The target is an F5/8 type C domain-containing protein from Amniota, and the sequence shown may be just one domain of it.

Target sequence: KCRYALGMQDGTISDENLSASSAWSDSTAAKHSRLESSEGDGAWCPAGPVYPNDAEYLEIDLSQLHFLTLVGTQGRHAGGHGKEFARTYRLHYSRDRHRWLAWRDRWGNEVISGNDNTNEVVLKDLGPPIIARYVRFYPRADRVMSVCLRVELYGCVWRGCSMGAWGSQMGWSVWTTSPRPRSCESGLGTTTWDGETTPSSTATWRWNLNSITS

The site consists mostly of loops and strands, and mixes arginines with nonpolar side chains. The binder facing it is a helical miniprotein of 72 residues.

Starting binder sequence: MTDEEIEEKFQMFLQNAKFNLPEDPEQALDDLGFSLEFLFEEAEDDEEEYERVLEQLEKFIESEDFQELLNQ

The predicted pose of the binder on its target:
């Protein structure tokens, strides 16, 4: 089920798809943020402390939309000399790298409990899951101190229709029993709108139950 | 999944949409739709589970909470 490691640890996500707001040094740049890696100086570390401003982030470009169901975090390894880890963090996600949403649990809380040491992987289920191409980890601290991260994302490639197909000229699809709505092969269907477009987005959206496909 | 587990997922997806709606209404509704579609993908290999999710979706779409979201 959609819980596969997406490629930080095994290198499927290339270094060029990793970036950060800053790095303490070239040896703690974003490319060293791979789960279980000891390369470089053992993690991504921002250039300065993250307290009180939660503005430092590590960014991963998955190259296409993915359904994200878990994240994993570790602290800094550095051959056993690392002392830095993030006790908590927040996630932001985006489809276009311009508009970002903050991940929240079902109670509206953005803060995710992370690590309490440098070496153990802490896995966190994302409920609700994220559908995104770009993910940012924002490590947090409750005082002025250094934090570092190694990470992994878990999920699967999302092959459903793009936002354009969902709300565009193709209309609100009647999902049929056709095999793959993620391929957008049956993106045309009866609109759930009355055929008129209005400024109110919520008043014009309907789902046709008979259109749900596997 | 049991009926209760399915309903819990529907409510989680709905609450997420409510949180995001003020900030980005198109993506909030889009994510809700894709999350619901994902449940059918997970059930596609089990005809009974697929039909159960479909039946509960019919009730969820007609629910007061869902209709209130669409009428924002």
């Amino acid at each position: 089920k959609c819980r596969y490691a997406l490629g930080m640890q095994d290198g499927t996500i290339s270094d060029e798809n990793l970036s950060a707001s800053s790095a303490w040094s070239d040896s703690t740049a974003a490319k060293h943020s791979r789960l279980e890696s000891s390369e470089g100086d053992g993690a991504w570390c921002p250039a300065g402390p993250v307290y009180p401003n939660d503005a430092e982030y590590l960014e991963i470009d998955l190259s296409q939309l993915h359904f994200l169901t878990l994240v994993g975090t570790q602290g800094r390894h550095a051959g056993g000399h690392g002392k830095e880890f993030a006790r908590t963090y927040r996630l932001h996600y985006s489809r276009d790298r311009h508009r970002w949403l903050a991940w929240r649990d079902r109670w509206g809380n953005e803060v995710i409990s992370g690590n309490d040491n440098t070496n153990e992987v802490v896995l966190k289920d994302l409920g609700p899951p994220i559908i995104a191409r770009y993910v940012r980890f924002y490590p947090r601290a409750d005082r002025v101190m250094s934090v570092c991260l190694r990470v992994e994302l878990y999920g699967c490639v999302w092959r459903g229709c793009s936002m354009g197909a969902w709300g565009s000229q193709m209309g609100w699809s009647v999902w049929t029993t056709s095999p793959r709505p993620r391929s957008c092969e049956s993106g045309l269907g009866t609109t759930t709108w009355d055929g008129e477009t209005t400024p109110s987005s919520t008043a014009t959206w309907r789902w046709n139950l008979n259109s749900i496909t596997s | 999944m049991t009926d209760e587990e399915i309903e819990e997922k529907f409510q989680m997806f709905l609450q997420n949409a409510k949180f995001n709606l003020p900030e980005d209404p198109e993506q909030a509704l889009d994510d809700l739709g894709f999350s619901l579609e994902f449940l059918f993908e997970e059930a596609e290999d089990d005809e009974e589970e697929y039909e159960r999710v479909l039946e509960q979706l019919e009730k969820f779409i007609e629910s007061e909470d869902f209709q209130e979201l669409l009428n924002q």

All structures and binding changes here are predictions of a computational model, not observations. Each variant is made from the working design, the best binder so far.

## Variant 1

Q: Binder F19 lies against target R104, W107 and G108, binder D30 pairs with target R95, and binder E41 and E44 lack steady contacts. What does F19→Q/D30→L/E41→Q/E44→L do?

A: It ranks far worse. The binder shifts, Q19 keeps only target R104, and L30 trades the salt bridge for contact with target V174. These losses may outweigh Q41's new hydrogen bonds to the target backbone.

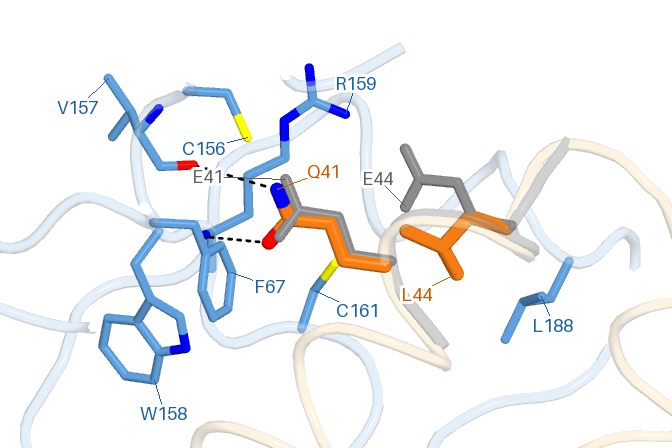
E41→Q/E44→L near target F67, V157 and R159, with old side chains gray, new ones orange and target residues blue. The close-ups each come from a single predicted structure, whose polar contacts are dashed; the description keeps to bonds found in a majority of the models.

## Variant 2

Q: D30→Y/F34→H replaces an acid paired with target R95 and a ring resting on target I131 and W158. How does it fare?

A: It is much less likely to bind, by the model, and cannot be placed reliably. Losing the charge pair, putting a polar ring on a nonpolar patch, or both could be responsible.

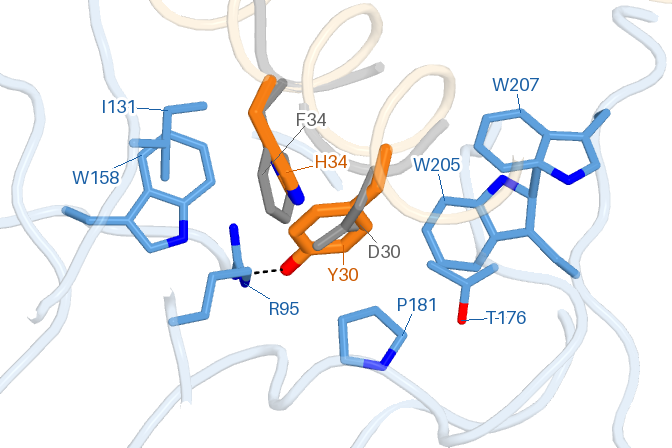
D30→Y/F34→H with target R95, I131 and W158.

## Variant 3

Q: Binder F13 grazes target P129, and binder E26 has no steady partner. What follows from F13→L/E26→M?

A: The pair is predicted to be neutral and is not kept. In a shifted pose, L13 skims target P128 and P129, and M26 meets target G167. Probably neither old side chain contributes much.

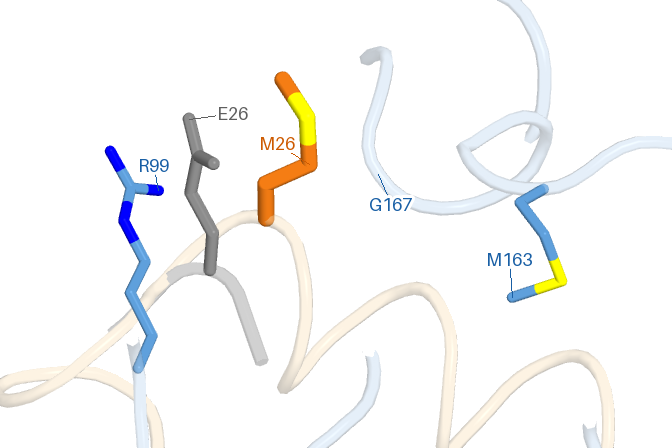
E26→M with target R99, M163 and G167.

## Variant 4

Q: In the binder's first helix, M12 touches target G127 and P128, F19 covers target R104, W107 and G108, and E23 meets target L101. What about M12→A/F19→N/E23→D?

A: This is a far poorer predicted binder, with no dependable pose. Shortening all three side chains plausibly strips too much contact surface from the helix.

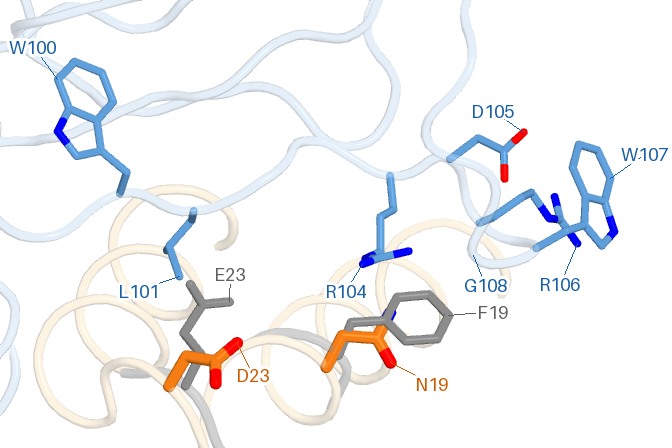
F19→N/E23→D with target L101, R104 and W107.

## Variant 5

Q: Binder D30 forms a salt bridge with target R95, and binder L70 brushes target W205. What does D30→E/L70→I bring?

A: It is predicted to be beneficial and becomes the working design. E30 keeps the bridge and also lies against target W205, while I70 has no lasting contact. Glutamate's longer reach, with the same charge, is a likely reason.

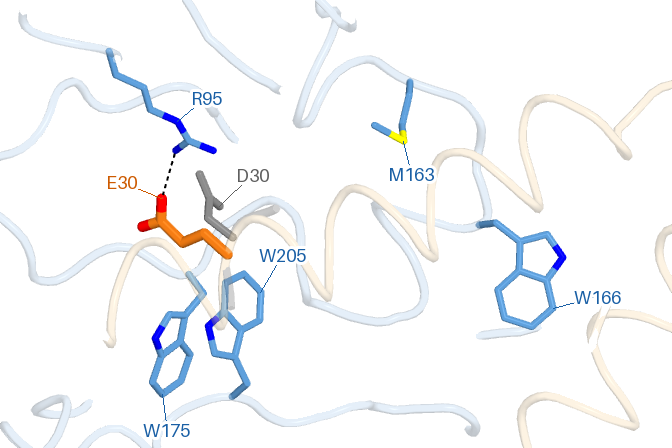
D30→E with target R95 and W205.

## Variant 6

Q: Binder F40 rests on target W166, while binder L36, E44 and D45 have no steady partners. How does L36→R/F40→V/E44→Q/D45→E compare?

A: It ranks worse. The pose moves, R36 hydrogen-bonds to the backbone of target W175 and S178, and V40 only grazes target R180. The new bonds may not repay the lost aromatic packing.

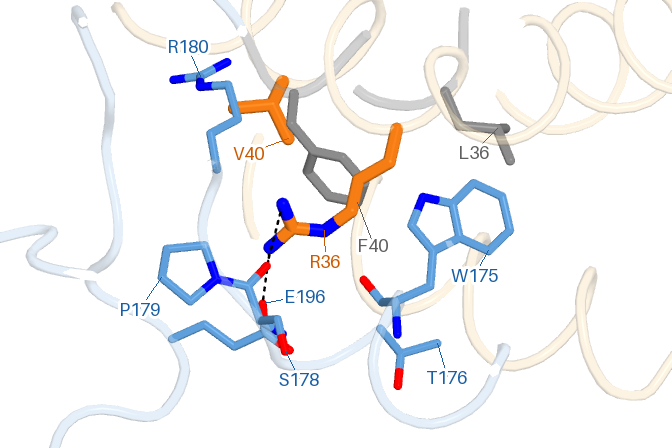
L36→R/F40→V with target W175, S178 and R180.

## Variant 7

Q: Binder E8 just reaches target R106, binder Q27 lies on target R95 and L101, and binder E41 pairs with target R159. What is the effect of E8→D/Q27→M/E41→Q?

A: The set is predicted to stabilize the complex and is carried forward. The binder shifts, D8 forms a salt bridge with target R106, and M27 adds target Y93 and R99 to the old contacts. Q41 sits against target F67 and hydrogen-bonds to the backbone of target V157 and R159. Any of these could help, and Q41's presence in variant 1 shows why a group's outcome cannot be assigned to each member.

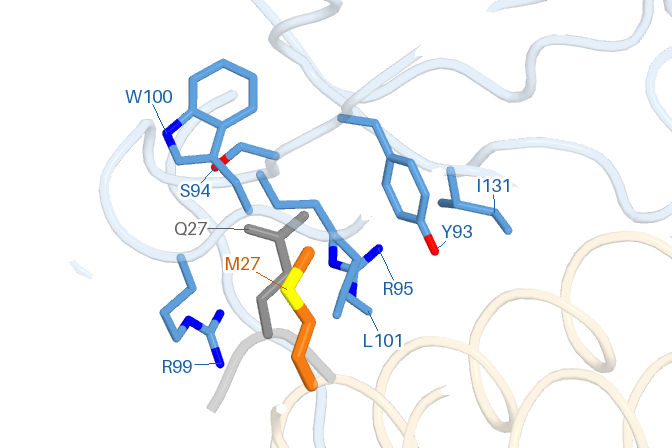
Q27→M with target Y93, R95, R99 and L101.

## Variant 8

Q: Binder L29 touches target W207, binder E37 hydrogen-bonds to target W158, S162, M163 and W172, and binder I70 meets target I212. What does L29→K/E37→D/I70→M change?

A: The ranking hardly moves, so the working design stays. K29 loses its contact and M70 touches only lightly, but D37 still bonds to target W158, S162 and M163. The shorter acid seems to preserve enough of that network.

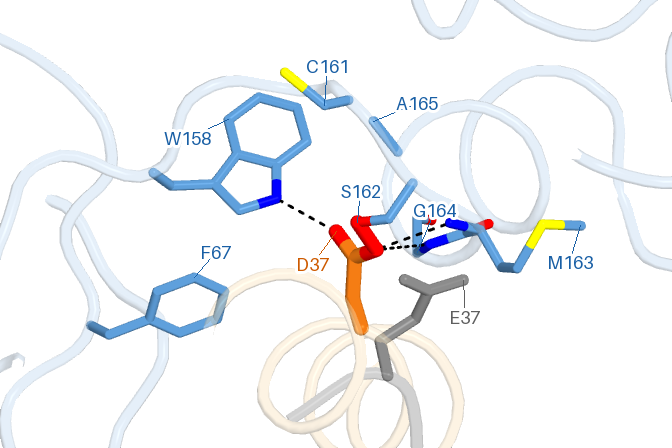
E37→D with target W158, S162 and M163.

## Variant 9

Q: Binder F19 covers the target loop around W107, and binder E44 pairs with target R159. Binder F34 sits on a patch including target L65, I131 and W158, and binder F38 on target C2, F67, T69 and P129. What happens with F19→W/F34→N/F38→R/E44→Q?

A: It is predicted to be strongly deleterious, and no convincing complex emerges. Polar and charged groups at binder positions 34 and 38 are likely culprits, since burying them against nonpolar surfaces is costly, though the other mutations may contribute.

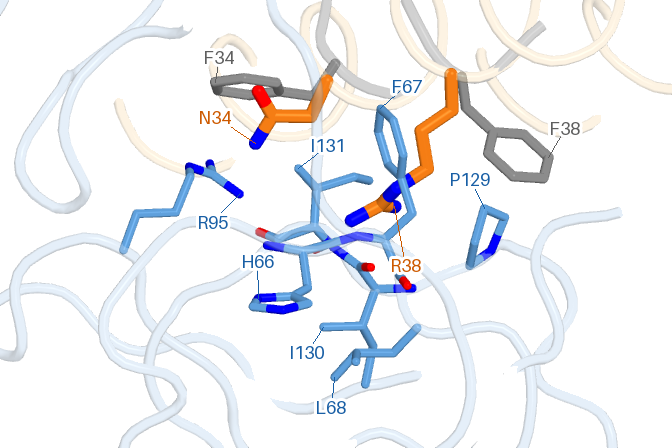
F34→N/F38→R with target F67, P129 and I131.

## Variant 10

Q: Binder E37 anchors hydrogen bonds around target W158 and S162, while binder D65 has no steady contact. How does E37→D/D65→E rank?

A: It ranks about level and is not adopted. Despite a shifted pose, D37 keeps bonds to target W158 and S162, and E65 finds no partner. Either acid appears to serve at position 37.

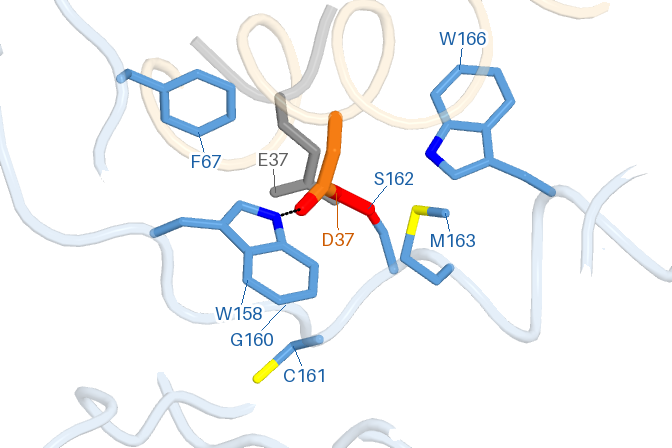
E37→D beside target W158, C161 and S162.

## Variant 11

Q: Binder L32 skims target W207, and binder E37 holds its network around target W158 and S162. What comes of L32→E/E37→N?

A: The model finds binding far less likely and gives no trustworthy pose. Since the similarly sized aspartate is tolerated at 37, the charge may matter. Alternatively, E32 may disturb the binder's own packing.

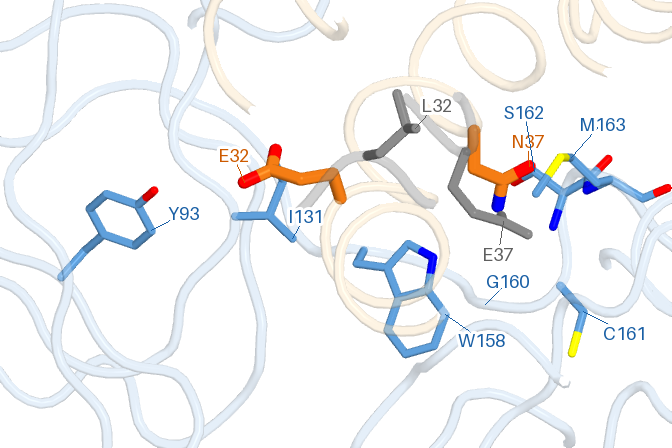
L32→E/E37→N with target Y93, W158 and S162.

## Variant 12

Q: Binder E30 bridges target R95 and R99, and binder Q41 bonds to the backbone of target V157 and R159. What does E30→Y/Q41→S do?

A: It is predicted to destabilize the complex greatly. The binder moves, Y30 lies on target W193, and S41 has no steady contact. Tyrosine lacks the charge to pair with arginines, and serine is probably too short to reach the backbone.

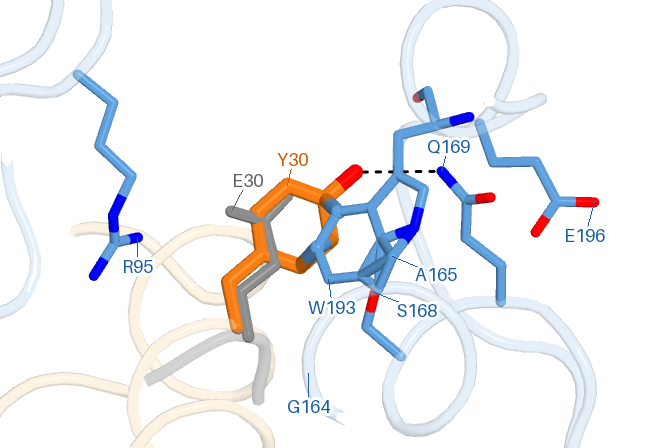
E30→Y with target R95 and W193.

## Variant 13

Q: Binder S35 grazes target I131, binder L36 and F66 touch target W207, and L36 also meets target M163. Binder E37 bonds around target W158. How does S35→H/L36→F/E37→D/F66→Y fare?

A: It is a better predicted binder and becomes the working design. H35 fits against target P128, P129 and I131 and hydrogen-bonds to the P129 backbone, while F36 meets target W166. D37 keeps a bond to target W158, and Y66 has no steady partner. As D37 appears in two neutral variants, the new rings at 35 and 36 are the likelier source of the gain.

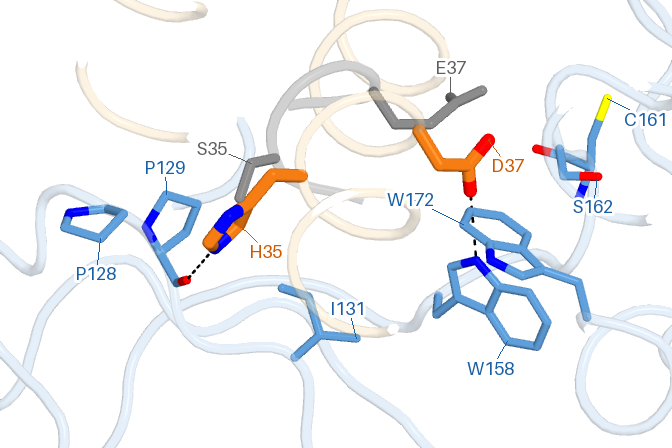
S35→H/E37→D with target P128, P129, I131 and W158.

## Variant 14

Q: Binder M12 lies on target R106, G127 and P128, binder F13 also touches that proline, and binder I61 brushes target W166. What about M12→A/F13→Y/I61→V?

A: Predicted binding is essentially unchanged, and the variant is set aside. A12 keeps only target R106, Y13 spans target P128 and P129, and V61 settles on target W166. These gains may offset the lost methionine contacts.

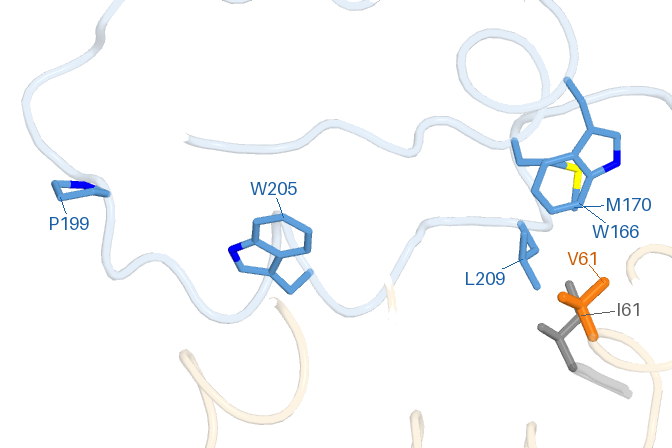
I61→V with target W166 and M170.

## Variant 15

Q: Binder F19 covers target R104, W107 and G108, binder E23 touches target L101, and binder K9 and L54 lack steady contacts. What results from K9→Y/F19→R/E23→K/L54→E?

A: The set is predicted to be neutral and is not kept. R19 stays against target W107 and G108 and bonds to the backbone of target R106. E54 hydrogen-bonds to target W166, K23 grazes target L101, and Y9 finds no partner. Arginine's long chain and flat tip may stand in for the ring.

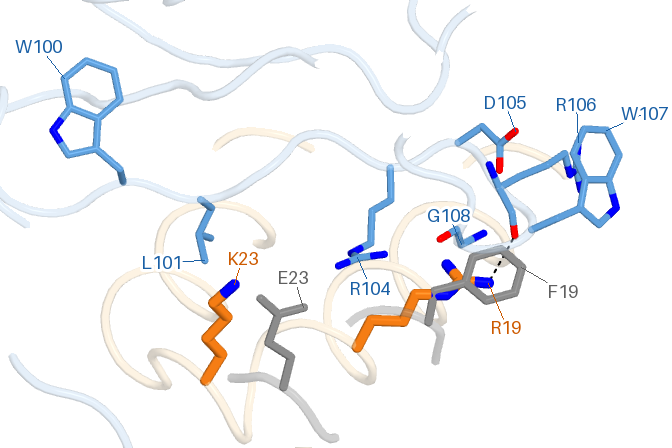
F19→R/E23→K with target L101, R106 and W107.

## Variant 16

Q: Binder E26 brushes target R99, binder F38 nestles among target C2, F67, T69 and P129, and binder Y66 and Q67 have no steady partners. How does E26→R/F38→L/Y66→R/Q67→K compare?

A: It is a poorer predicted binder. In a shifted pose, R26 sits near the like-charged target R99, which loses its bridge to binder E30. L38 no longer reaches target T69, and binder R66 and K67 stay unengaged. Repulsion and thinner packing are both plausible causes.

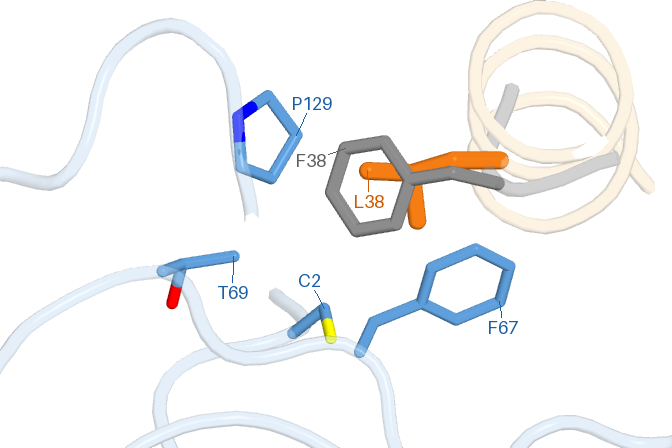
F38→L with target C2, F67, T69 and P129.

## Variant 17

Q: Binder D37 contacts target W158 and S162, and binder Y66 has no lasting contact. What does reverting them, D37→E/Y66→F, do?

A: It ranks about the same, leaving the working design in place. E37 rests on target C161, and F66 skims target W207. This supports binder H35, F36 or both as the source of variant 13's gain.

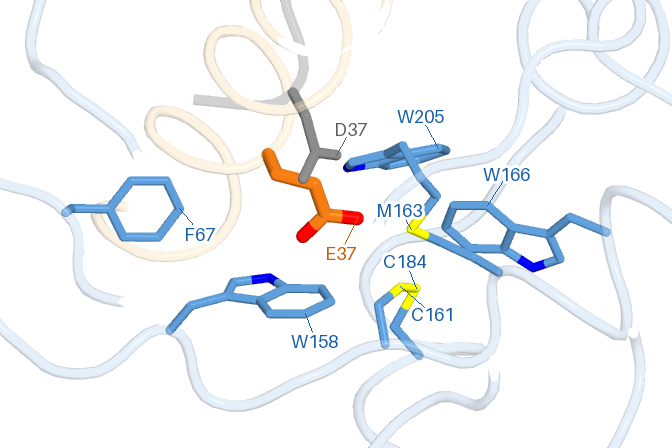
D37→E with target W158, C161 and M163.

## Variant 18

Q: Binder N20 and E23 both touch target L101, and N20 hydrogen-bonds to target R104. What is the effect of N20→D/E23→W?

A: By the model, it is about as likely to bind, and it is not adopted. The pose shifts, D20 forms a salt bridge with target R104, and W23 only brushes target L101 and R104. The bridge may add little because it replaces an existing hydrogen bond.

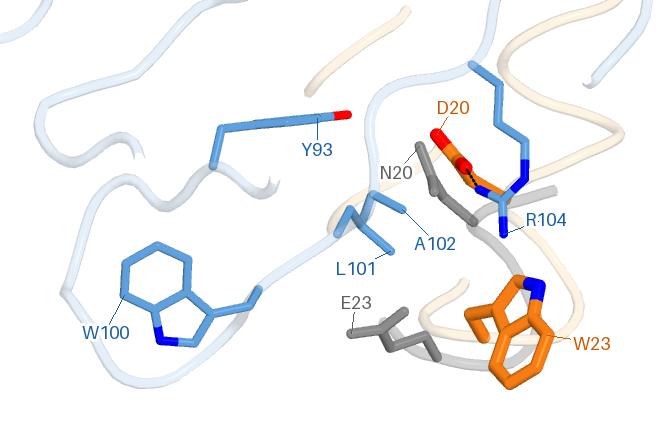
N20→D/E23→W with target L101 and R104.

## The resulting design

The best design is variant 13, which inherits the mutations of variants 5 and 7. It carries E8→D/Q27→M/D30→E/S35→H/L36→F/E37→D/E41→Q/F66→Y/L70→I, ranks far better than the start, and has a confidently predicted interface.

Final binder sequence: MTDEEIEDKFQMFLQNAKFNLPEDPEMALEDLGFHFDFLFQEAEDDEEEYERVLEQLEKFIESEDYQELINQ

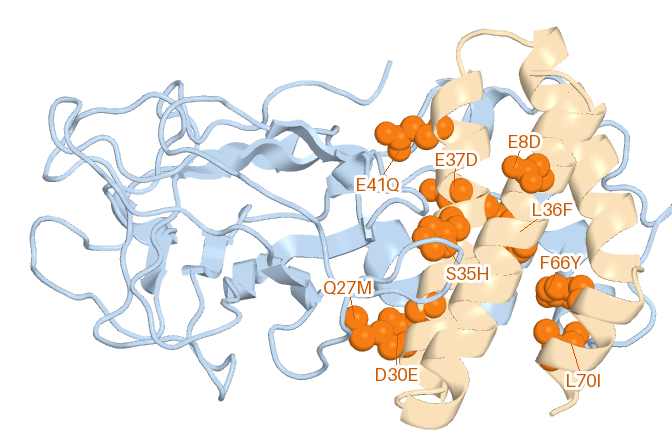
The whole final complex, with the target pale blue, the binder pale orange and side chains that differ from the start as orange spheres.

## What this target wants

The predictions favor an interface carried by the binder's second helix, although each position's role is inferred from grouped mutations. Phenylalanines suit binder position 34, against target I131 and W158, and position 38, against target F67 and P129. Around them, the favored set has methionine at 27, histidine at 35 and phenylalanine at 36. The preferred polar side chains are glutamate at 30 for target R95 and R99, either acid at 37 near target W158, and glutamine at 41 for the backbone of target V157 and R159.

The first helix appears more tolerant. Aspartate at 8 pairs with target R106, and either phenylalanine or arginine at 19 can cover target W107.

The predictions disfavor variants with polar replacements at binder positions 34 or 38, smaller side chains at 38, 40 or 41, or no acid at 30 or 37. They also argue against placing arginine at 26 beside target R99, and against trimming positions 12, 19 and 23 together.